Client: The target is a DinB-like domain-containing protein from Cytophagales: MDIQTDLISPLMHYHYSLDRYSDEQFAAKPSEEAWSLGQMYEHLYVATTFFFMANVKRCLEKRKGQEGGEMNDSGRKVLQYNSFPPIKLKVPEALQGPEPVARSRAEYRPLWEVMVRQVEVLAQEVGTDPGLYKTPNPTFGWLNAEEWLRVCGMHTRHHLRQQQEREAWLGL

The starting nanobody, numbered sequentially along its chain, is: EVQLVESGGGLVQAGESLRLSCAASGSLSDFLLVGWYRQPPGKQREGVAAIDDDDITEYAESVKGRFAISKANAKNTVYLQMNSLRPEDTAVYYCKVMGEDAGYWGQGTQVTVSS

Here is the predicted structure of the unmutated complex.
């Protein structure tokens, strides 16, 4: 896994993009069912911090999981492609909730900085992990720390299309 | 499927304290994140406080230092201790849990803070 290309750079792209939006653009929604940029940022922040990095930490600390266990077929396929393939996969909706509640645009700058630093620290520790301890992913089965990082990268890159679509709608 | 029931709301005077409870029908240790949100009159719903499965907490700036979120997994209950209440804390307060398959909202409890 190339952590810089696959995860860190995409996360930093979202961070730098904050300066390109006004507060009104950040909060604007195309419809009641569509997310604003702010809601997308909240979703990414919560998923990365409280789902993906939490599980990386659990694997490293050998908590709330087990040694062994297998990925399912969907997990093996996405890891093989290092991306979500054109086959539809069910992503856990619980982390998204029915509607993320966005914070102000200014609040995300320091939150993003802390989050990326946490990701960098944990990724270094994963480099020495033997990969035996795993925690369950509801979509992909049992994942070790490195596999959790890889799926986090796929999730982060997956939302780039959503960001681009929202920016285009805003005329950016 | 999880049901959430908030309680502990009511009418209080500015400066007083109130403790909200949210009882879950399932084990709280099965959820990744538990939070309190509020909807002030005529405004959009906003986040207040959250606690994750590792007991890491976050707070909105407007309540930091005054409110405290906690949970008791043995009771399947999450709490919001609200100190030094102000009239602008008047809102319907909702708890929300995020599990592996879905997020669930409670029905809300009214908190009214008079001056």
């Amino acid at each position: 896994m190339d952590i810089q290309t696959d995860l860190i750079s995409p996360l930093m792209h979202y961070h730098y993009s904050l300066d390109r939006y006004s507060d009104e653009q950040f909060a604007a929604k195309p419809s009641e069912e569509a997310w604003s940029l702010g809601q997308m940022y909240e979703h990414l922040y919560v998923a990365t911090t409280f789902f993906f990095m939490a599980n990386v930490k659990r694997c490293l600390e050998k908590r709330k999981g087990q040694e062994g266990g297998e990925m399912n077929d969907s997990g093996r396929k996405v890891l093989q492609y290092n991306s979500f393939p054109p086959i539809k996969l069910k992503v856990p909706e619980a982390l998204q909730g029915p509607e993320p509640v966005a914070r102000s645009r200014a609040e995300y700058r320091p939150l993003w900085e802390v989050m990326v630093r946490q990701v960098e620290v944990l990724a270094q520790e994963v480099g020495t992990d033997p990969g035996l301890y795993k925690t369950p992913n509801p979509t992909f089965g049992w994942l070790n720390a490195e596999e959790w990082l890889r799926v986090c990268g796929m999730h982060t890159r997956h939302h780039l299309r959503q960001q681009q679509e929202r920016e285009a709608w805003l005329g950016l | 499927e999880v049901q959430l029931v908030e309680s502990g709301g009511g009418l209080v005077q500015a400066g007083e304290s109130l403790r909200l409870s949210c009882a879950a029908s399932g084990s709280l240790s099965d959820f990744l994140l538990v939070g309190w949100y509020r909807q002030p009159p005529g405004k959009q719903r906003e986040g207040v406080a959250a606690i994750d499965d590792d007991d890491i907490t976050e707070y909105a700036e407007s309540v930091k230092g005054r409110f405290a979120i906690s949970k008791a997994n043995a009771k399947n209950t999450v709490y919001l201790q609200m100190n030094s209440l102000r009239p602008e804390d008047t809102a319907v307060y909702y708890c929300k849990v995020m599990g592996e398959d879905a997020g669930y909202w409670g029905q809300g409890t009214q908190v009214t803070v008079s001056s």

Consultant: Every structure and outcome here is a computed prediction, with no binding measured.

Client: Does E100→D, in the nanobody's CDR3, bring about stronger predicted binding?

Consultant: No, it weakens sharply. E100 rests against the target's P138, and with aspartate the complex has no reliable pose. The shorter side chain may lose that reach while keeping its charge.

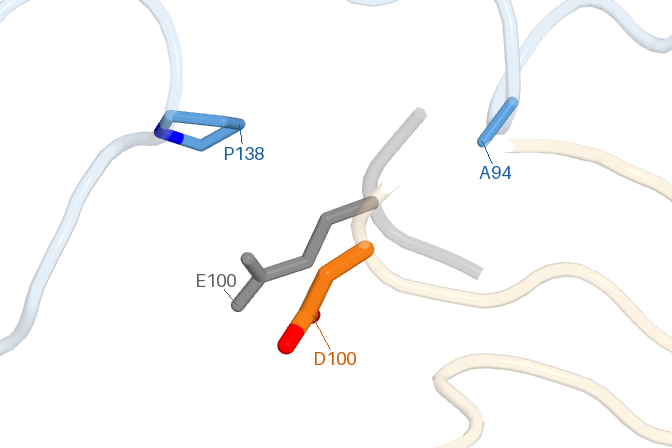
E100→D laid onto the parent's pose near target A94 and P138, with the old side chain gray, the new one orange and target residues blue. These views use one predicted model apiece and draw its polar contacts as dashes; the discussion ignores those that don't recur across predictions.

Client: Is L32→I/E100→P predicted to be better, worse or a tie?

Consultant: Far better, and it becomes the parent sequence. In CDR1, I32 packs against target F51 as leucine did. P100 keeps the contact with target P138 and adds a backbone hydrogen bond to A94. Elsewhere, binder K96 bonds to the target's E99 backbone and L33 replaces M98 against target V46, while binder D53 loses its salt bridge to R58. Proline may stiffen the loop usefully, but the two substitutions share the credit.

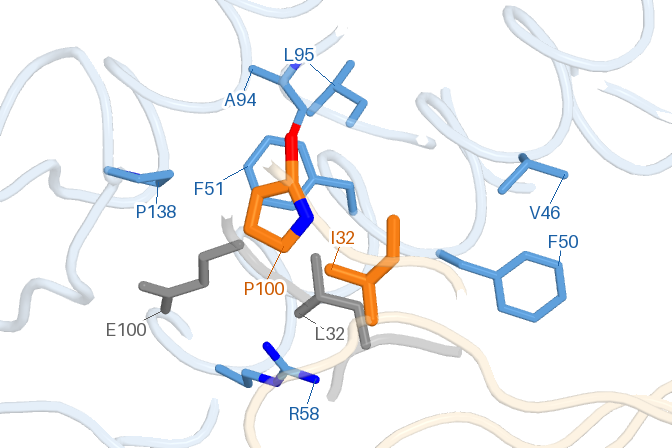
L32→I/E100→P with target V46, F50, F51, A94 and P138.

Client: Is modelled binding enhanced by L33→I in CDR1 with K96→V/G99→R/G103→S in CDR3?

Consultant: No, it is greatly diminished, with no dependable pose. In the parent, L33 sits on target V46 and F50, K96 bonds to the target backbone, and both glycines graze the target loop around Q96. Any of the changes could be responsible.

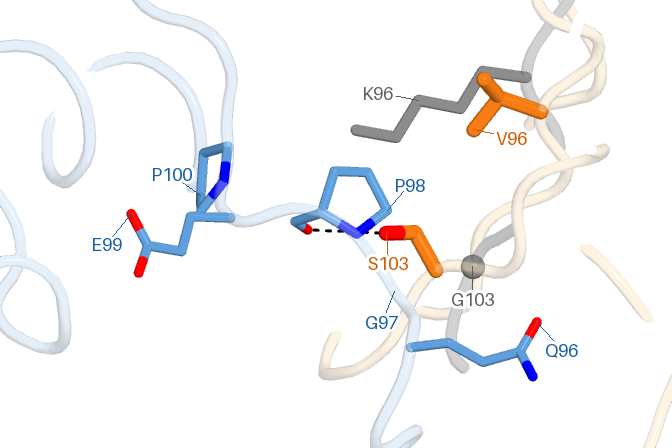
K96→V and G103→S by the target's Q96 to P100 stretch.

Client: Does D53→N/D54→G/G99→T/P100→Y leave predicted binding intact?

Consultant: No, it impairs it badly, and the placement becomes uncertain. The CDR2 aspartates give up their salt bridges, D53 with target K64 and D54 with R58, R63 and K64. CDR3 loses its proline too, so the cause cannot be singled out.

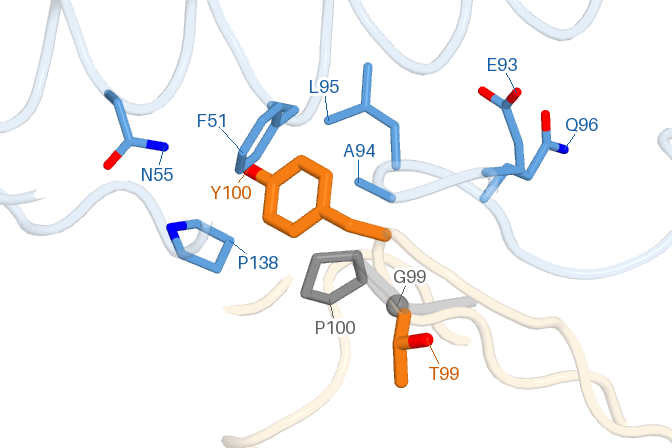
G99→T and P100→Y laid onto the parent's pose near target A94, L95 and P138.

Client: Does I32→M give stronger computed binding than the parent sequence?

Consultant: No, it about matches, so isoleucine stays. Methionine keeps the contact with target F51 and also reaches L95. This greasy patch seems to accept several hydrophobic shapes.

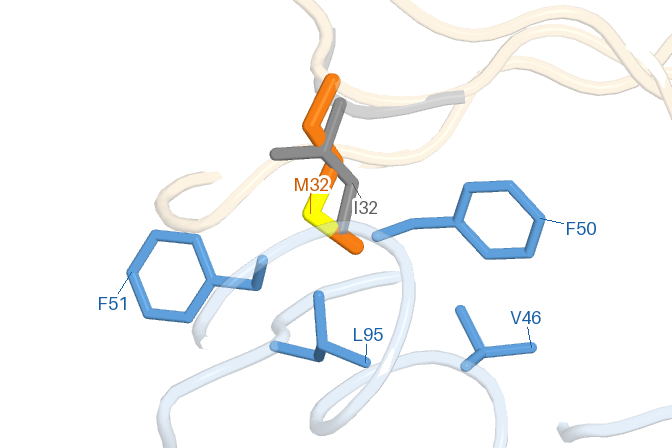
I32→M beside target F51 and L95.

Client: How does G103→S alone rate in the predictions?

Consultant: Far worse. Glycine skims target Q96, G97 and P98. Serine gains a hydrogen bond to the target's A94 backbone, but binder L33 leaves V46 and binder K96 loses its bond to E99. Making room for a side chain probably shifts the nanobody, costing more than the new bond returns.

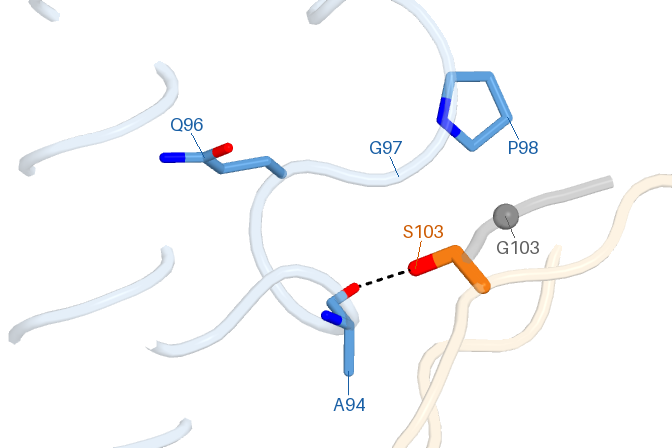
G103→S with target A94, Q96, G97 and P98.

Client: Is binding expected to be enhanced by E58→S, in CDR2?

Consultant: No, it falls steeply, and no convincing pose remains. E58 hydrogen-bonds to target Y45, packs against Y45 and F50, and forms a salt bridge with R103. Serine is presumably too short for that packing, and it has no charge to offer.

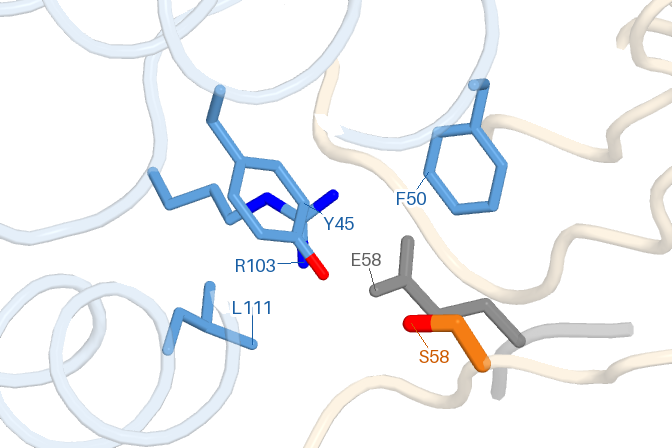
E58→S with target Y45, F50 and R103.

Client: Does D101→L, in CDR3, leave modelled binding intact?

Consultant: Yes, and it improves it, giving a new parent sequence. Aspartate only brushes target E93 and A94, whereas leucine packs against P138. The gain could come from that packing or from removing a negative charge near the acidic E93.

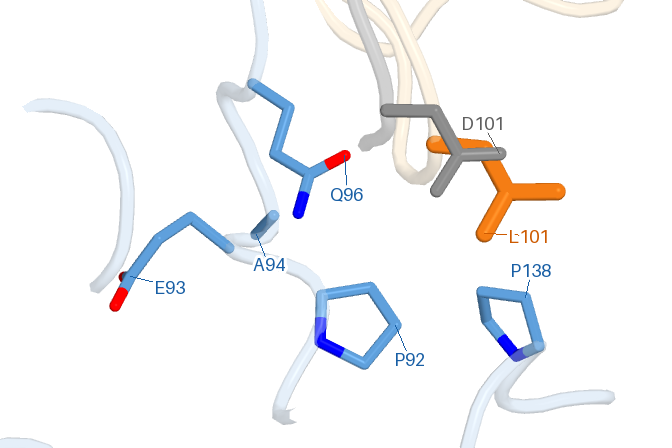
D101→L with target E93, A94 and P138.

Client: Does D53→N by itself bring stronger predicted binding?

Consultant: Yes, and it is carried forward. Asparagine keeps the backbone hydrogen bond to target K64 but gives up the salt bridge. The charge is evidently dispensable here, although the contacts do not explain the improvement.

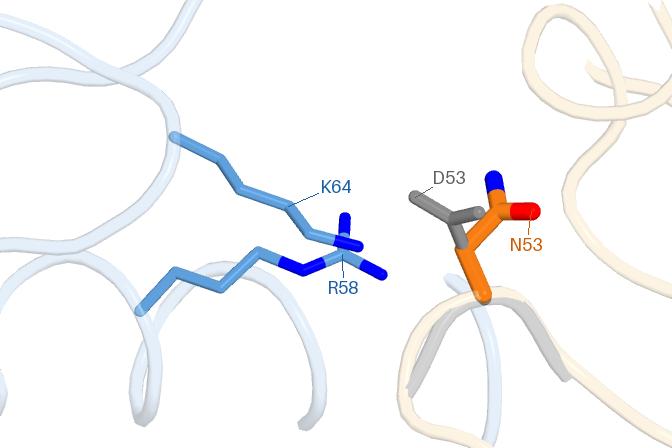
D53→N near target R58 and K64.

Client: Better, worse or a tie for G99→F, as modelled?

Consultant: Far worse. Glycine lightly touches target A94, and phenylalanine finds no lasting contact. In this sequence the ring may disturb CDR3 without offering anything in return.

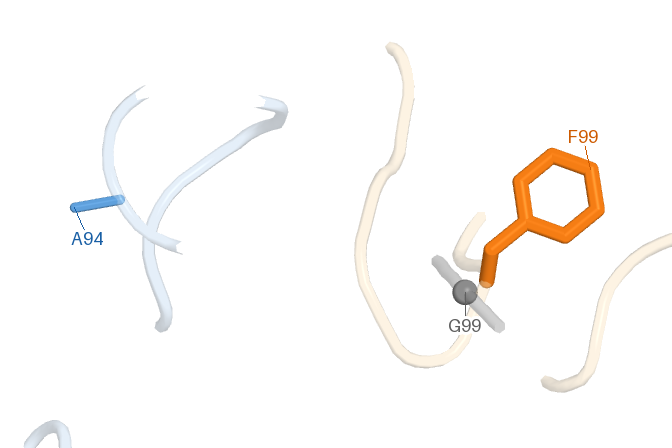
G99→F near target A94.

Client: Is predicted binding enhanced by I56→L, in CDR2, with K96→M?

Consultant: No, it is diminished. L56 and I32 now pack against target F50, and binder G99 gains a backbone bond to Q96. However, M96 keeps only the packing on target P98, losing lysine's hydrogen bond to E99, and binder L33 leaves V46. Those losses may outweigh the gains, but neither substitution is tested alone.

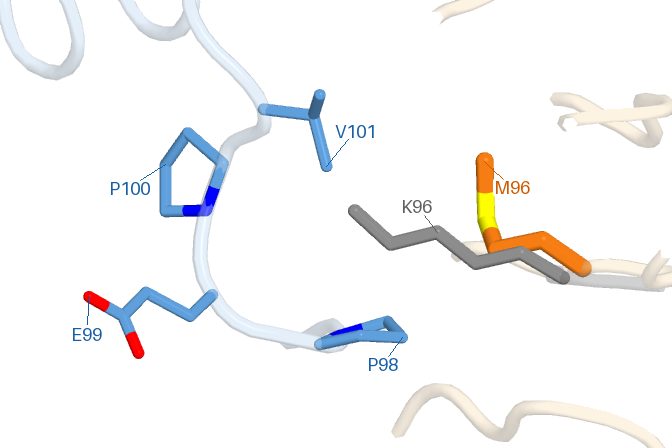
K96→M beside target P98 and E99.

Client: Does L101→N leave computed binding intact?

Consultant: Yes, essentially untouched, and leucine stays. In the current parent it packs against target A94 and P138 and has a backbone bond to A94, while asparagine only grazes both. That suggests the earlier gain owes more to losing aspartate than to leucine's packing.

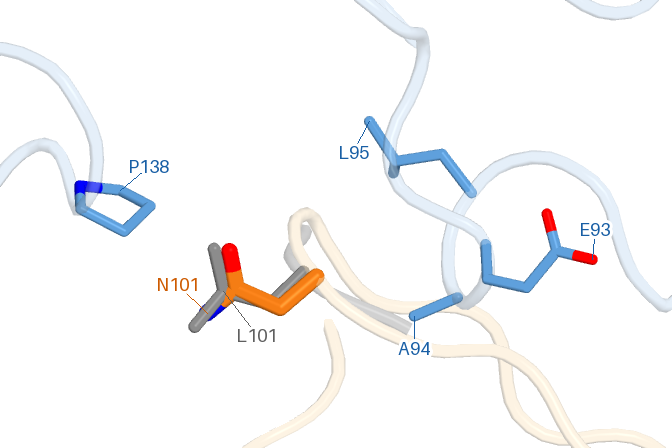
L101→N with target E93, A94 and P138.

Client: Does D52→S, in CDR2, strengthen predicted binding?

Consultant: No, it is level with the parent sequence, which stands. Either residue lies against target F50, and with serine, binder I56 packs there too. The contact appears not to need a charge.

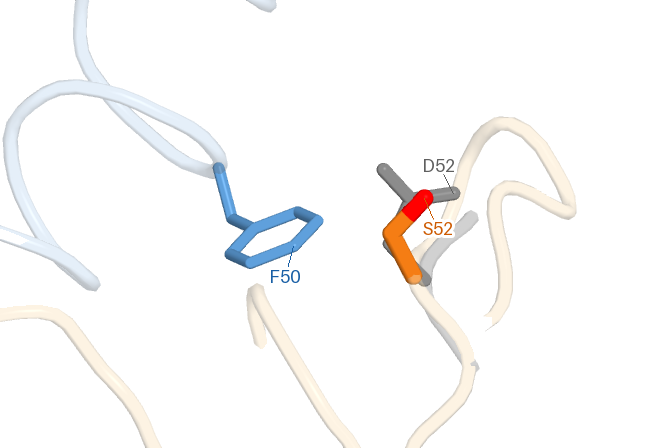
D52→S against target F50.

Client: What is the predicted verdict on I32→M/D54→Q/K96→A/L101→V?

Consultant: Far worse, with no trustworthy pose. M32 is tolerated alone, as is asparagine at 101. Suspicion therefore falls on losing D54's salt bridges to the target's basic cluster, or K96's hold on target P98 and E99, though neither is isolated.

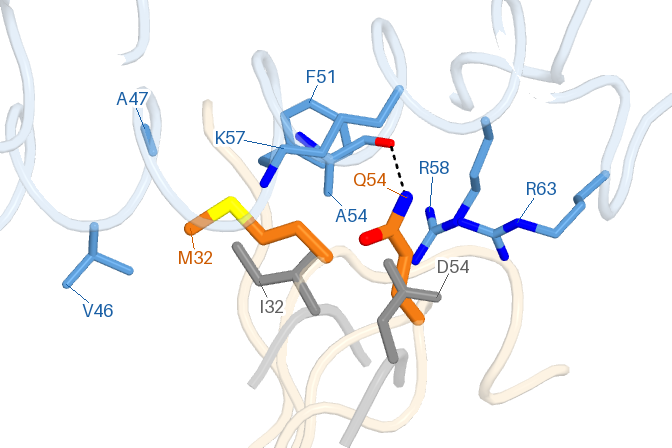
I32→M and D54→Q with target F51, R58 and R63.

Client: Is modelled binding enhanced by D54→E/E58→I?

Consultant: No, it drops heavily, and the pose is again unresolved. Glutamate preserves the charge at 54 but lengthens the side chain. Isoleucine cannot make E58's hydrogen bond to target Y45 or its salt bridge to R103. Given the serine result, position 58 could account for the drop alone.

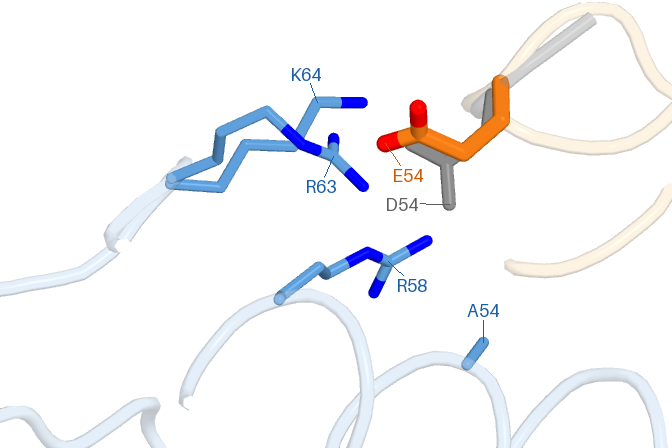
D54→E laid onto the parent's pose near target R58, R63 and K64.

Client: Does V34→L/D52→S/M98→Q/G99→F leave predicted binding intact?

Consultant: Yes, and it improves it, so all four are kept. M98 has no steady contact in the parent, whereas Q98 packs against target L95 and hydrogen-bonds to the Q96 backbone. S52 stays on target F50, joined by I32 and I56. Binder N53 adds a bond to K64, while K96 leaves target P98. L34, in CDR1, makes no steady contact, and F99 only brushes target L95. Q98 is a plausible contributor, but unproven. F99 is harmful alone, so its effect apparently depends on the accompanying substitutions.

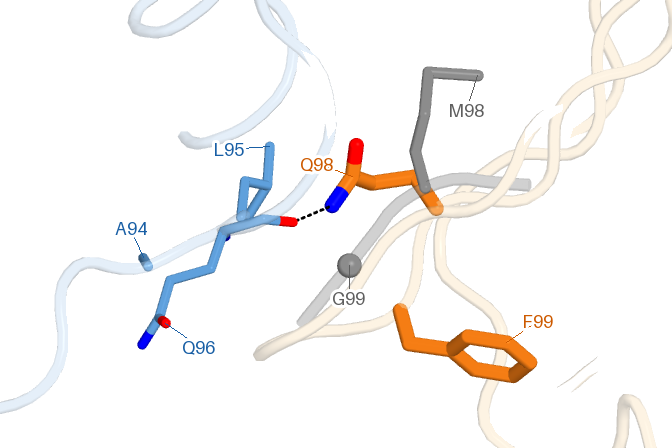
M98→Q and G99→F with target A94, L95 and Q96.

Client: Which design is best overall?

Consultant: That last one, which has a confidently modelled interface and is predicted to bind far better than the start: EVQLVESGGGLVQAGESLRLSCAASGSLSDFILLGWYRQPPGKQREGVAAISNDDITEYAESVKGRFAISKANAKNTVYLQMNSLRPEDTAVYYCKVQFPLAGYWGQGTQVTVSS

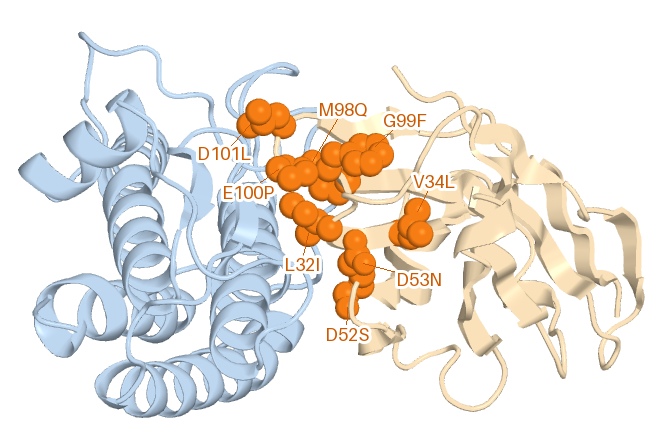
The final complex, with the target pale blue, the binder pale orange and side chains that differ from the start as orange spheres.

Client: What does this target want from a binder?

Consultant: The predictions favor hydrophobic side chains at binder positions 32, 33 and 56 over the target's V46, F50 and F51, with framework Y37 and W105 against target V101. They favor glutamate at 58, reaching target Y45 and R103. Aspartate at 54 faces target R58, R63 and K64, and every design replacing it fares badly, though always alongside other changes. Binder positions 52 and 53 can be neutral and polar.

In CDR3, the best model has Q98, P100 and G103 hydrogen-bonding to the target backbone at L95 and Q96, with an uncharged residue at 101 near P138. Binder K96 is prudent to keep, although its role is unsettled. The predictions argue against aspartate at 100 or 101, serine at 58 or 103, and phenylalanine at 99 on its own. An added contact is no guarantee of a gain, especially when others are lost with it.